The target is a bacterial endonuclease NucS C-terminal domain-containing protein.

Target sequence: MSSNFRLYQKGVDPVPIYKDSNENSENDSESPEIDFNEENNQEFAYEKDLQNFLSKNLELIEPGLSLFVDGDINGIEYPVGGRYIDLLALDKNGNYVVIELKVSKGYDRVIGQLLRYMAWIEQNQAEKDQIVRGMIICKKVSGDLKLACSKIQDVSLFEYELSISLRPIQ

Starting minibinder: SNVRRYRLEINFRLRDDDGRTVARLEVTGVLEVPADLDEEEEEEELLRQASEIVRYVLRTGGRVKVQ

Co-folded model of the target and the binder:
């Protein structure tokens, strides 16, 4: 097996040759609702890749963060009262972190979902000495989402760029 | 040949709400997998190998110079 890995340094390293940079895809997705058709199929696969990638690399987000595991059940699409958390994690202190992922522009309605999930974990699963906090990770943060999150202490907001490419070599 | 070869390119960046980069990773390389795997097995194995590389970078303190 041969592999190269490193942290990219802008201005020092050459620009990678790939076509999946999405920094300009947000100009057409400013609607409050995520509207998909053929693009839904692509974003679903990309969201699946993002979810899978992050579930195995949670320490990229925060040192000591790990996927919740209880026997055969893990924190991926974790069930909470008929709904599902994208990723449920534990931090280095054993506190719960509820993580919501959006492969597109994130709007403030996701906060209501996150808070419901956090409350469910707090009321049904967390021990007395465990804290429950939340994270929203989306491809693009809307102004409304940023504004709403500024009023919430136990929720962190992140914007991501992710490209994973595997190309056959003849 | 007993293996299939793939060029791996991973680019990841995470920014906080102040716009500050809190995590960045870029990996390029070649992965090899057994040629007799089906599509699902192959995809899982490739993602497993890629994830191990990311984990290795995190455990070694981050920056790795790639030439």

None of these binders has been made or tested; all structures and binding effects are predictions.

Indicate whether R5S+V27A raises, lowers, or preserves binding relative to the template, the best design so far. In the starting binder, first-strand R5 pairs its backbone with target I169, and second-strand V27 grazes target F5 and R6.

Prediction: Preserves it, so the template stays. The pose shifts, but S5 keeps the pairing, which needs no particular side chain. A27 gives up only marginal contact.

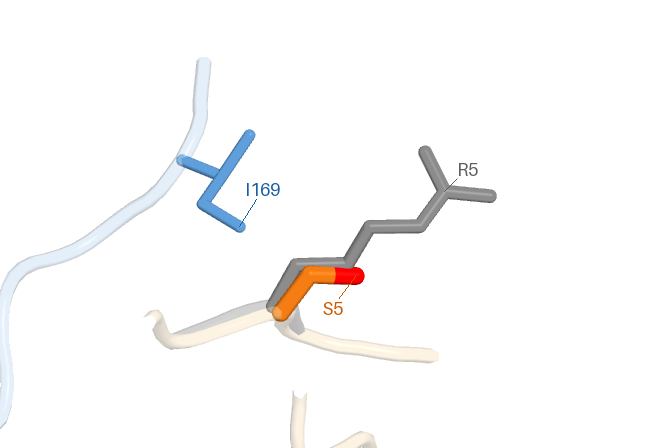
R5S beside target I169, with the old side chain gray, the new one orange and target residues blue. The close-ups each come from a single predicted structure, whose polar contacts are dashed; the description keeps to bonds found in a majority of the models.

Does N11V+F12L improve binding? On the first strand, N11 pairs with target S163, and F12 rests against target F53, L54, L60 and L162.

Prediction: Yes, and this variant becomes the template. V11 keeps the pairing and L12 retains F53 and L162. In a shifted pose, binder V57 reaches target L7, and binder R59's backbone bonds to target K56. Valine's preference for strands or leucine's smaller size may help.

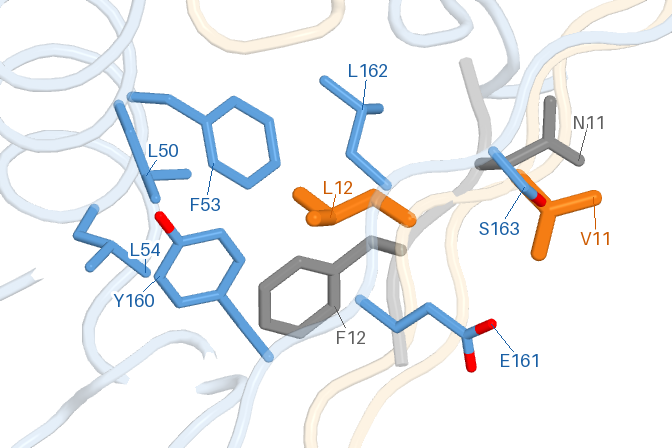
N11V+F12L with target F53, L162 and S163.

Does I10E+V27E strengthen or weaken the complex? First-strand I10 touches target L7, Y8 and I164; V27 now touches target F5, R6 and L7.

Prediction: Weakens it greatly, and the template stays. E10 only skims the target strand, E27 has no lasting contact, and binder V57 and R59 lose contacts too. Charges probably suit this largely hydrophobic patch poorly.

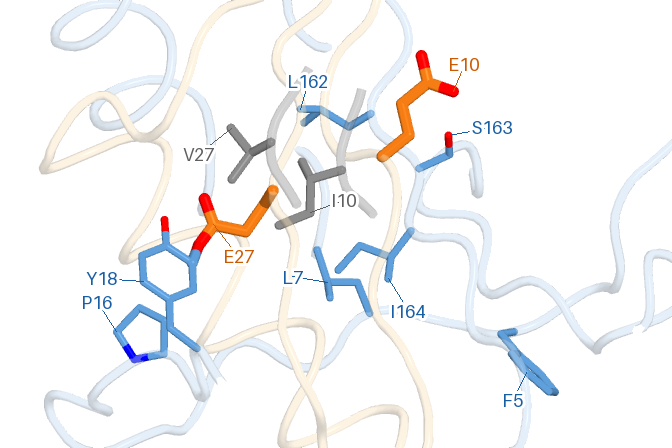
I10E+V27E with target F5, L7 and I164.

Does the E26F+L46K variant represent an improvement in binding? Second-strand E26 pairs with target R6, and L46 on the helix leans against target L166.

Prediction: No; binding is neither better nor worse, and the template stays. F26 pairs with target Y8 instead and meets P16 and Y18, while K46 still reaches L166. Binder V57 loses target L7, possibly offsetting the gains.

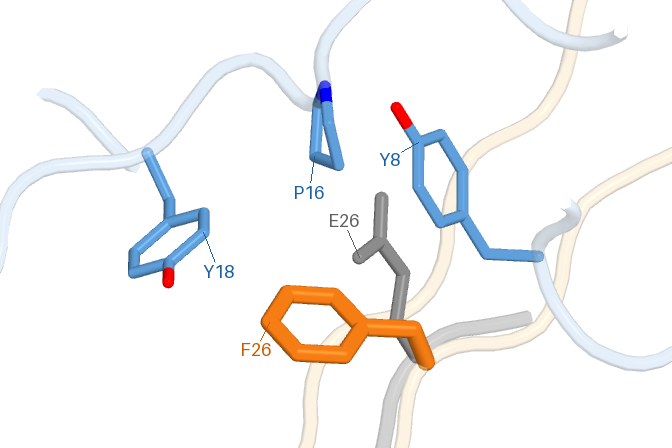
E26F with target Y8, P16 and Y18.

Indicate whether V54A+V64K raises, lowers, or preserves binding. Helix residue V54 contacts target Y46 and I164; loop residue V64 brushes target N4 and F5.

Prediction: Preserves it, leaving the template unchanged. A54 only just reaches I164 and K64 has no regular partner, suggesting that neither valine is essential.

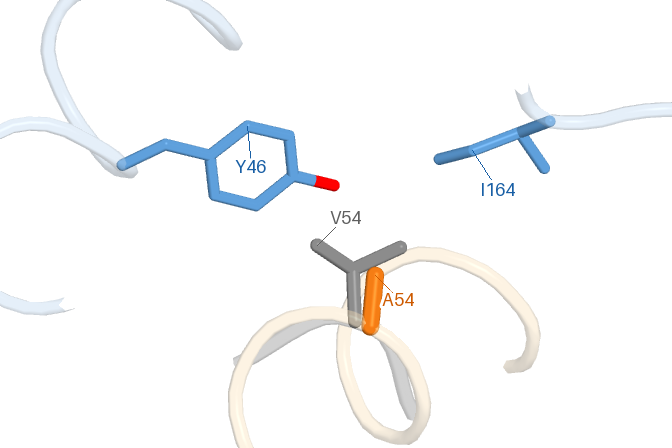
V54A with target Y46 and I164.

Does L14R+E52M+R55D improve binding? First-strand L14 nestles against target I61, F158 and Y160. On the helix, E52 has no stable contact, while R55 touches target Y46 and forms a salt bridge with D49.

Prediction: No, it makes binding far worse, and the template stays. The variant cannot be placed reliably on the target. Plausibly, R14 forces charge into a hydrophobic site and D55 repels target D49, but their effects cannot be separated.

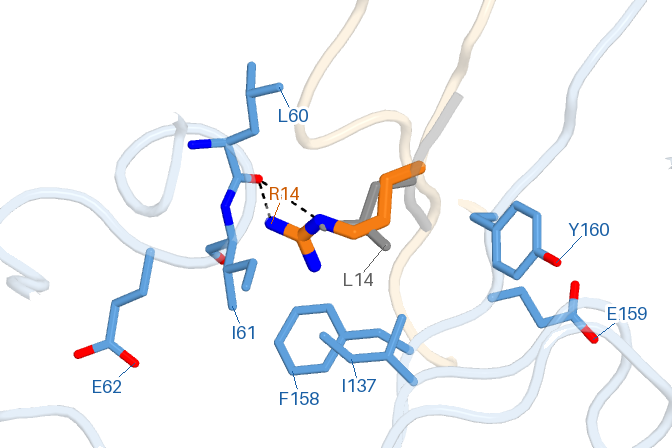
L14R with target I61, F158 and Y160.

Does E9Y+I53Q strengthen or weaken the complex? First-strand E9 pairs with target S165; I53 on the helix makes no consistent contact.

Prediction: Does neither, so the template stands. Y9 keeps the pairing and Q53 stays off the target. Position 9 seems to contribute mainly its backbone.

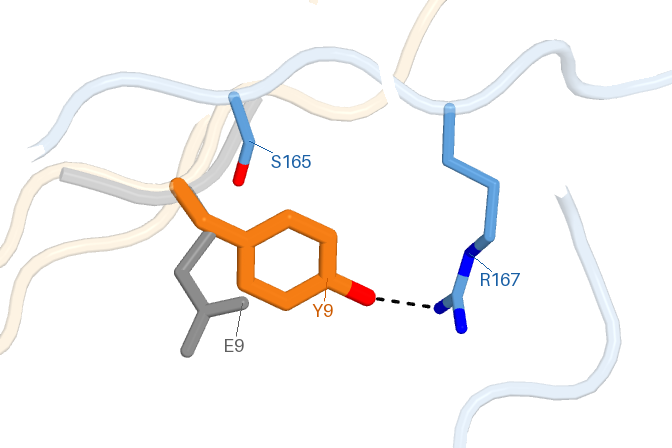
E9Y with target S165 and R167.

Does the E9T+L25I variant represent an improvement in binding? E9 supplies that same pairing, and second-strand L25 touches target R6 and F53.

Prediction: No; binding is about the same, and the template stays. T9 still pairs, while I25 keeps F53 and trades R6 for L60. The similar hydrophobic side chain apparently serves equally well.

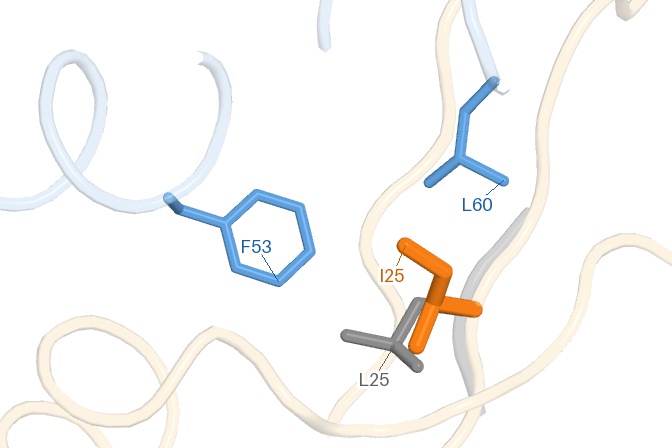
L25I with target F53 and L60.

Indicate whether Y6W+E9R+L47A raises, lowers, or preserves binding. First-strand Y6 lies against target L166, R167 and P168, E9 pairs with target S165, and helix residue L47 has no steady partner.

Prediction: Raises it, and all three substitutions enter the template. W6 keeps tyrosine's contacts and adds target I34, R9 still pairs, and A47 meets target F36 in a shifted pose. The broader ring and smaller helix residue may let these surfaces fit more closely.

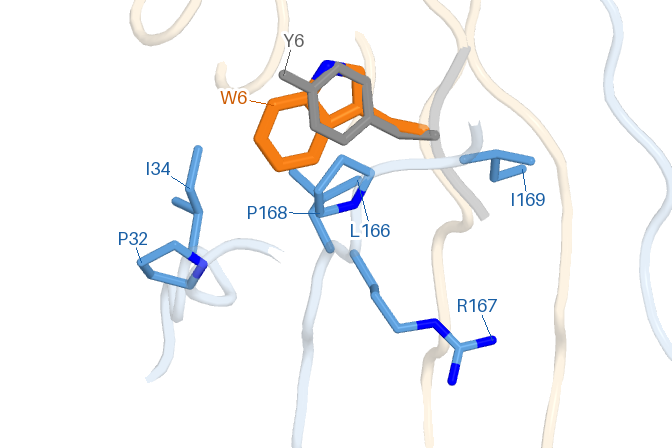
Y6W with target I34, L166, R167 and P168.

Does R9E+V22I+I53R improve binding? R9 pairs with target S165, second-strand V22 touches target F158, and I53 now touches target F5.

Prediction: No, it's roughly neutral, and the template stays. E9 keeps the pairing, I22 adds target I61, and R53 loses F5. Restoring glutamate brings no evident cost, suggesting that R9 did not drive the previous gain.

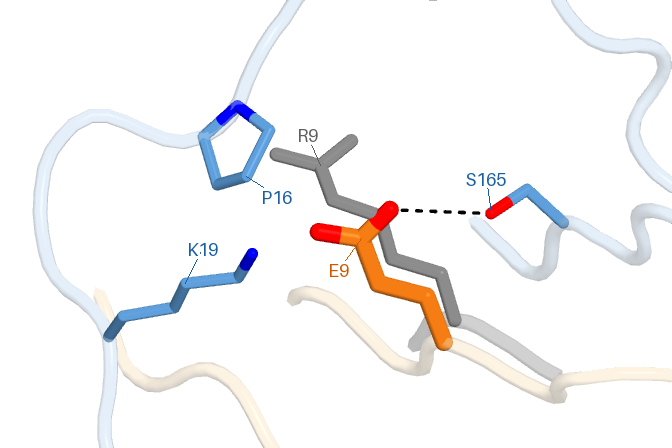
R9E with target P16, K19 and S165.

Does L31K+K65Q strengthen or weaken the complex? Second-strand L31 rests on target L166; loop residue K65 has no persistent contact.

Prediction: Weakens it, so the template is kept. K31 leaves L166 and hydrogen-bonds to target S3, while Q65 remains free. The polar bond probably fails to repay the lost hydrophobic contact.

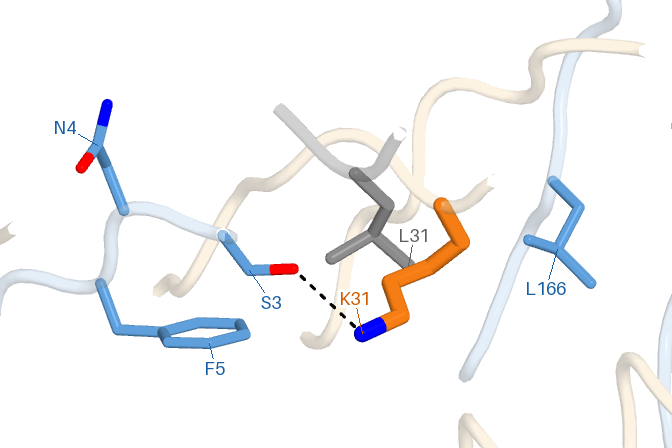
L31K with target S3 and L166.

Does the L14I+D17E variant represent an improvement in binding? L14 contacts target I61, F158 and Y160, and loop residue D17 pairs with target L157.

Prediction: Yes, an improvement, and the new template. I14 retains I61 and F158, E17 bonds to the L157 backbone and lies against that residue, and binder V22 gains target I61. Isoleucine's strand preference or glutamate's longer reach could be responsible.

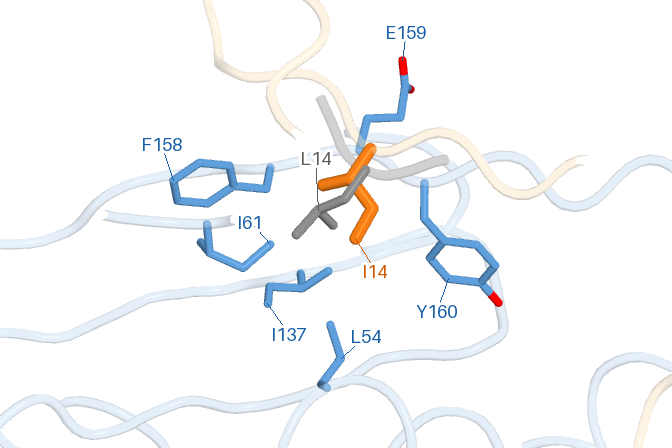
L14I with target I61, F158 and Y160.

Indicate whether L58V+G61D raises, lowers, or preserves binding. Helix residue L58 sits among target Y46, D49, L50 and F53; the backbone of G61, in the following loop, bonds to target N57.

Prediction: Lowers it sharply, and the template stays. V58 retains only F53, D61 touches target K56 in place of the N57 bond, and other helix contacts disappear. Valine may underfill the site, and the loop may need glycine's flexibility.

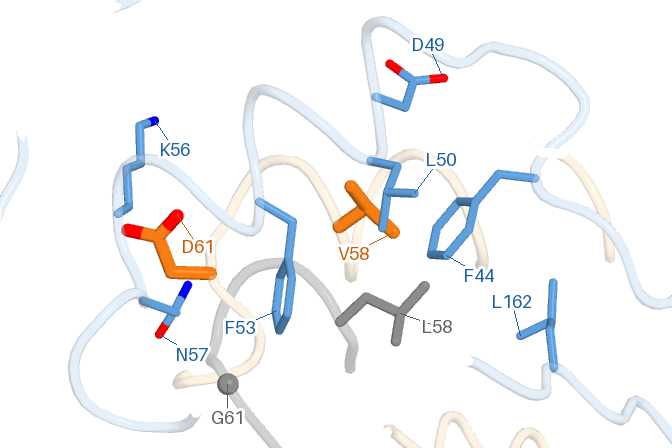
L58V+G61D with target L50, F53, K56 and N57.

Does V22P+E32S+R59L improve binding? V22 contacts target I61 and F158, second-strand E32 grazes target N4, and R59 on the helix bonds through its backbone to target K56.

Prediction: No, it makes binding worse, and the template stays. L59 keeps its bond and adds one to target N52, and S32 has no partner. P22 loses F158, and binder I14 loses target I61. Proline may distort the strand beside this hydrophobic patch.

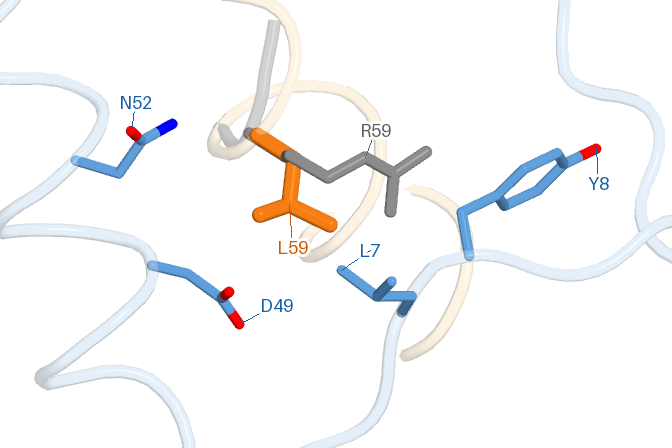
R59L with target L7, Y8, D49 and N52.

Does R59Y+G62A strengthen or weaken the complex? R59 makes that backbone bond to target K56, and loop residue G62 lightly touches target I17 and F53.

Prediction: Weakens it, so the template is unchanged. Y59 bonds to target N52 instead, A62 loses contact, and binder V22 leaves target I61. Either substitution might disturb the turn after the helix, though the contacts give no clear cause.

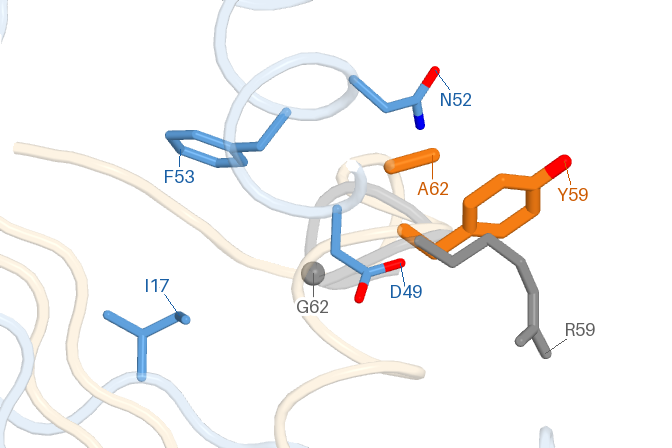
R59Y+G62A with target I17, N52 and F53.

Does the R9K+V11A+L58K variant represent an improvement in binding? R9 and V11 pair with target S165 and S163, and L58 contacts target Y46, D49, L50 and F53.

Prediction: No, a large regression, and the template stays. Both pairings survive, but K58 moves to target E43, F44 and L162, while binder L12, E17 and V22 lose contacts. Losing leucine's fit is a likely cause, although alanine also favors strands less than valine does.

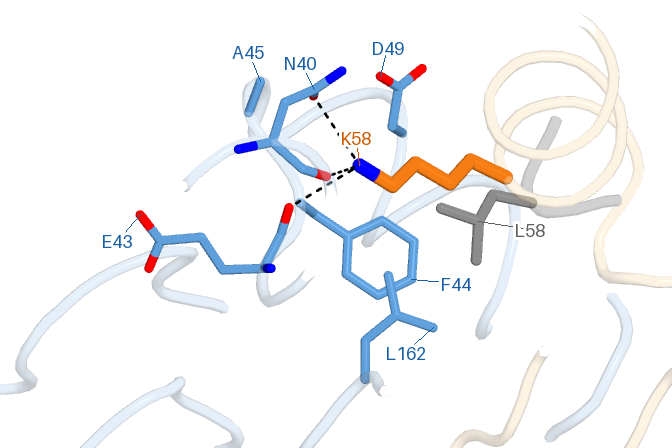
L58K with target E43, F44, D49 and L162.

The best design carries Y6W+E9R+N11V+F12L+L14I+D17E+L47A and is predicted to bind far better than the start, with a confidently modelled interface.

Final sequence: SNVRRWRLRIVLRIRDEDGRTVARLEVTGVLEVPADLDEEEEEEELARQASEIVRYVLRTGGRVKVQ

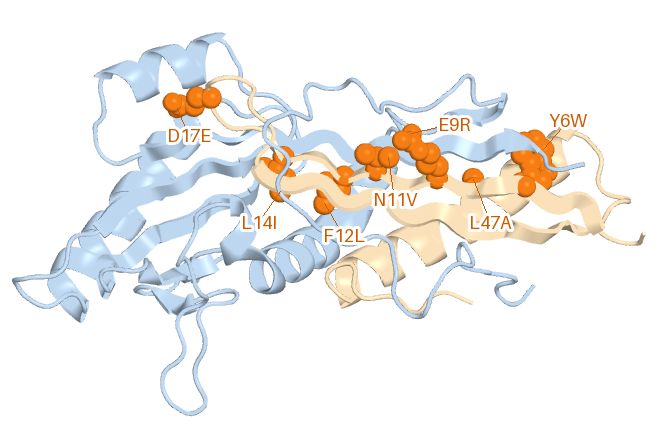
The whole final complex, with the target pale blue, the binder pale orange and side chains that differ from the start as orange spheres.

The predictions favor a binder whose first strand pairs with the target from E159 to I169, using the backbone at positions 5, 7, 9, 11, 13 and 15. Position 9 accepts varied side chains, while binder R13 and R15 add salt bridges to target E161.

Hydrophobic side chains appear to carry much of the rest: a large aromatic at binder position 6 for target I34 and P168, and aliphatic residues at 12 for F53 and L162, at 14 and 22 for I61 and F158, and at 31 for L166. On the helix, the favored designs keep L58 against target L50 and F53, and R55 opposite target D49.

The predictions disfavor variants with charge at binder positions 10, 14, 27, 31 or 58, an acid at 55, valine at 58, proline at 22, or replacements for R59, G61 and G62. Each of these came with other substitutions, so its individual cost is inferred.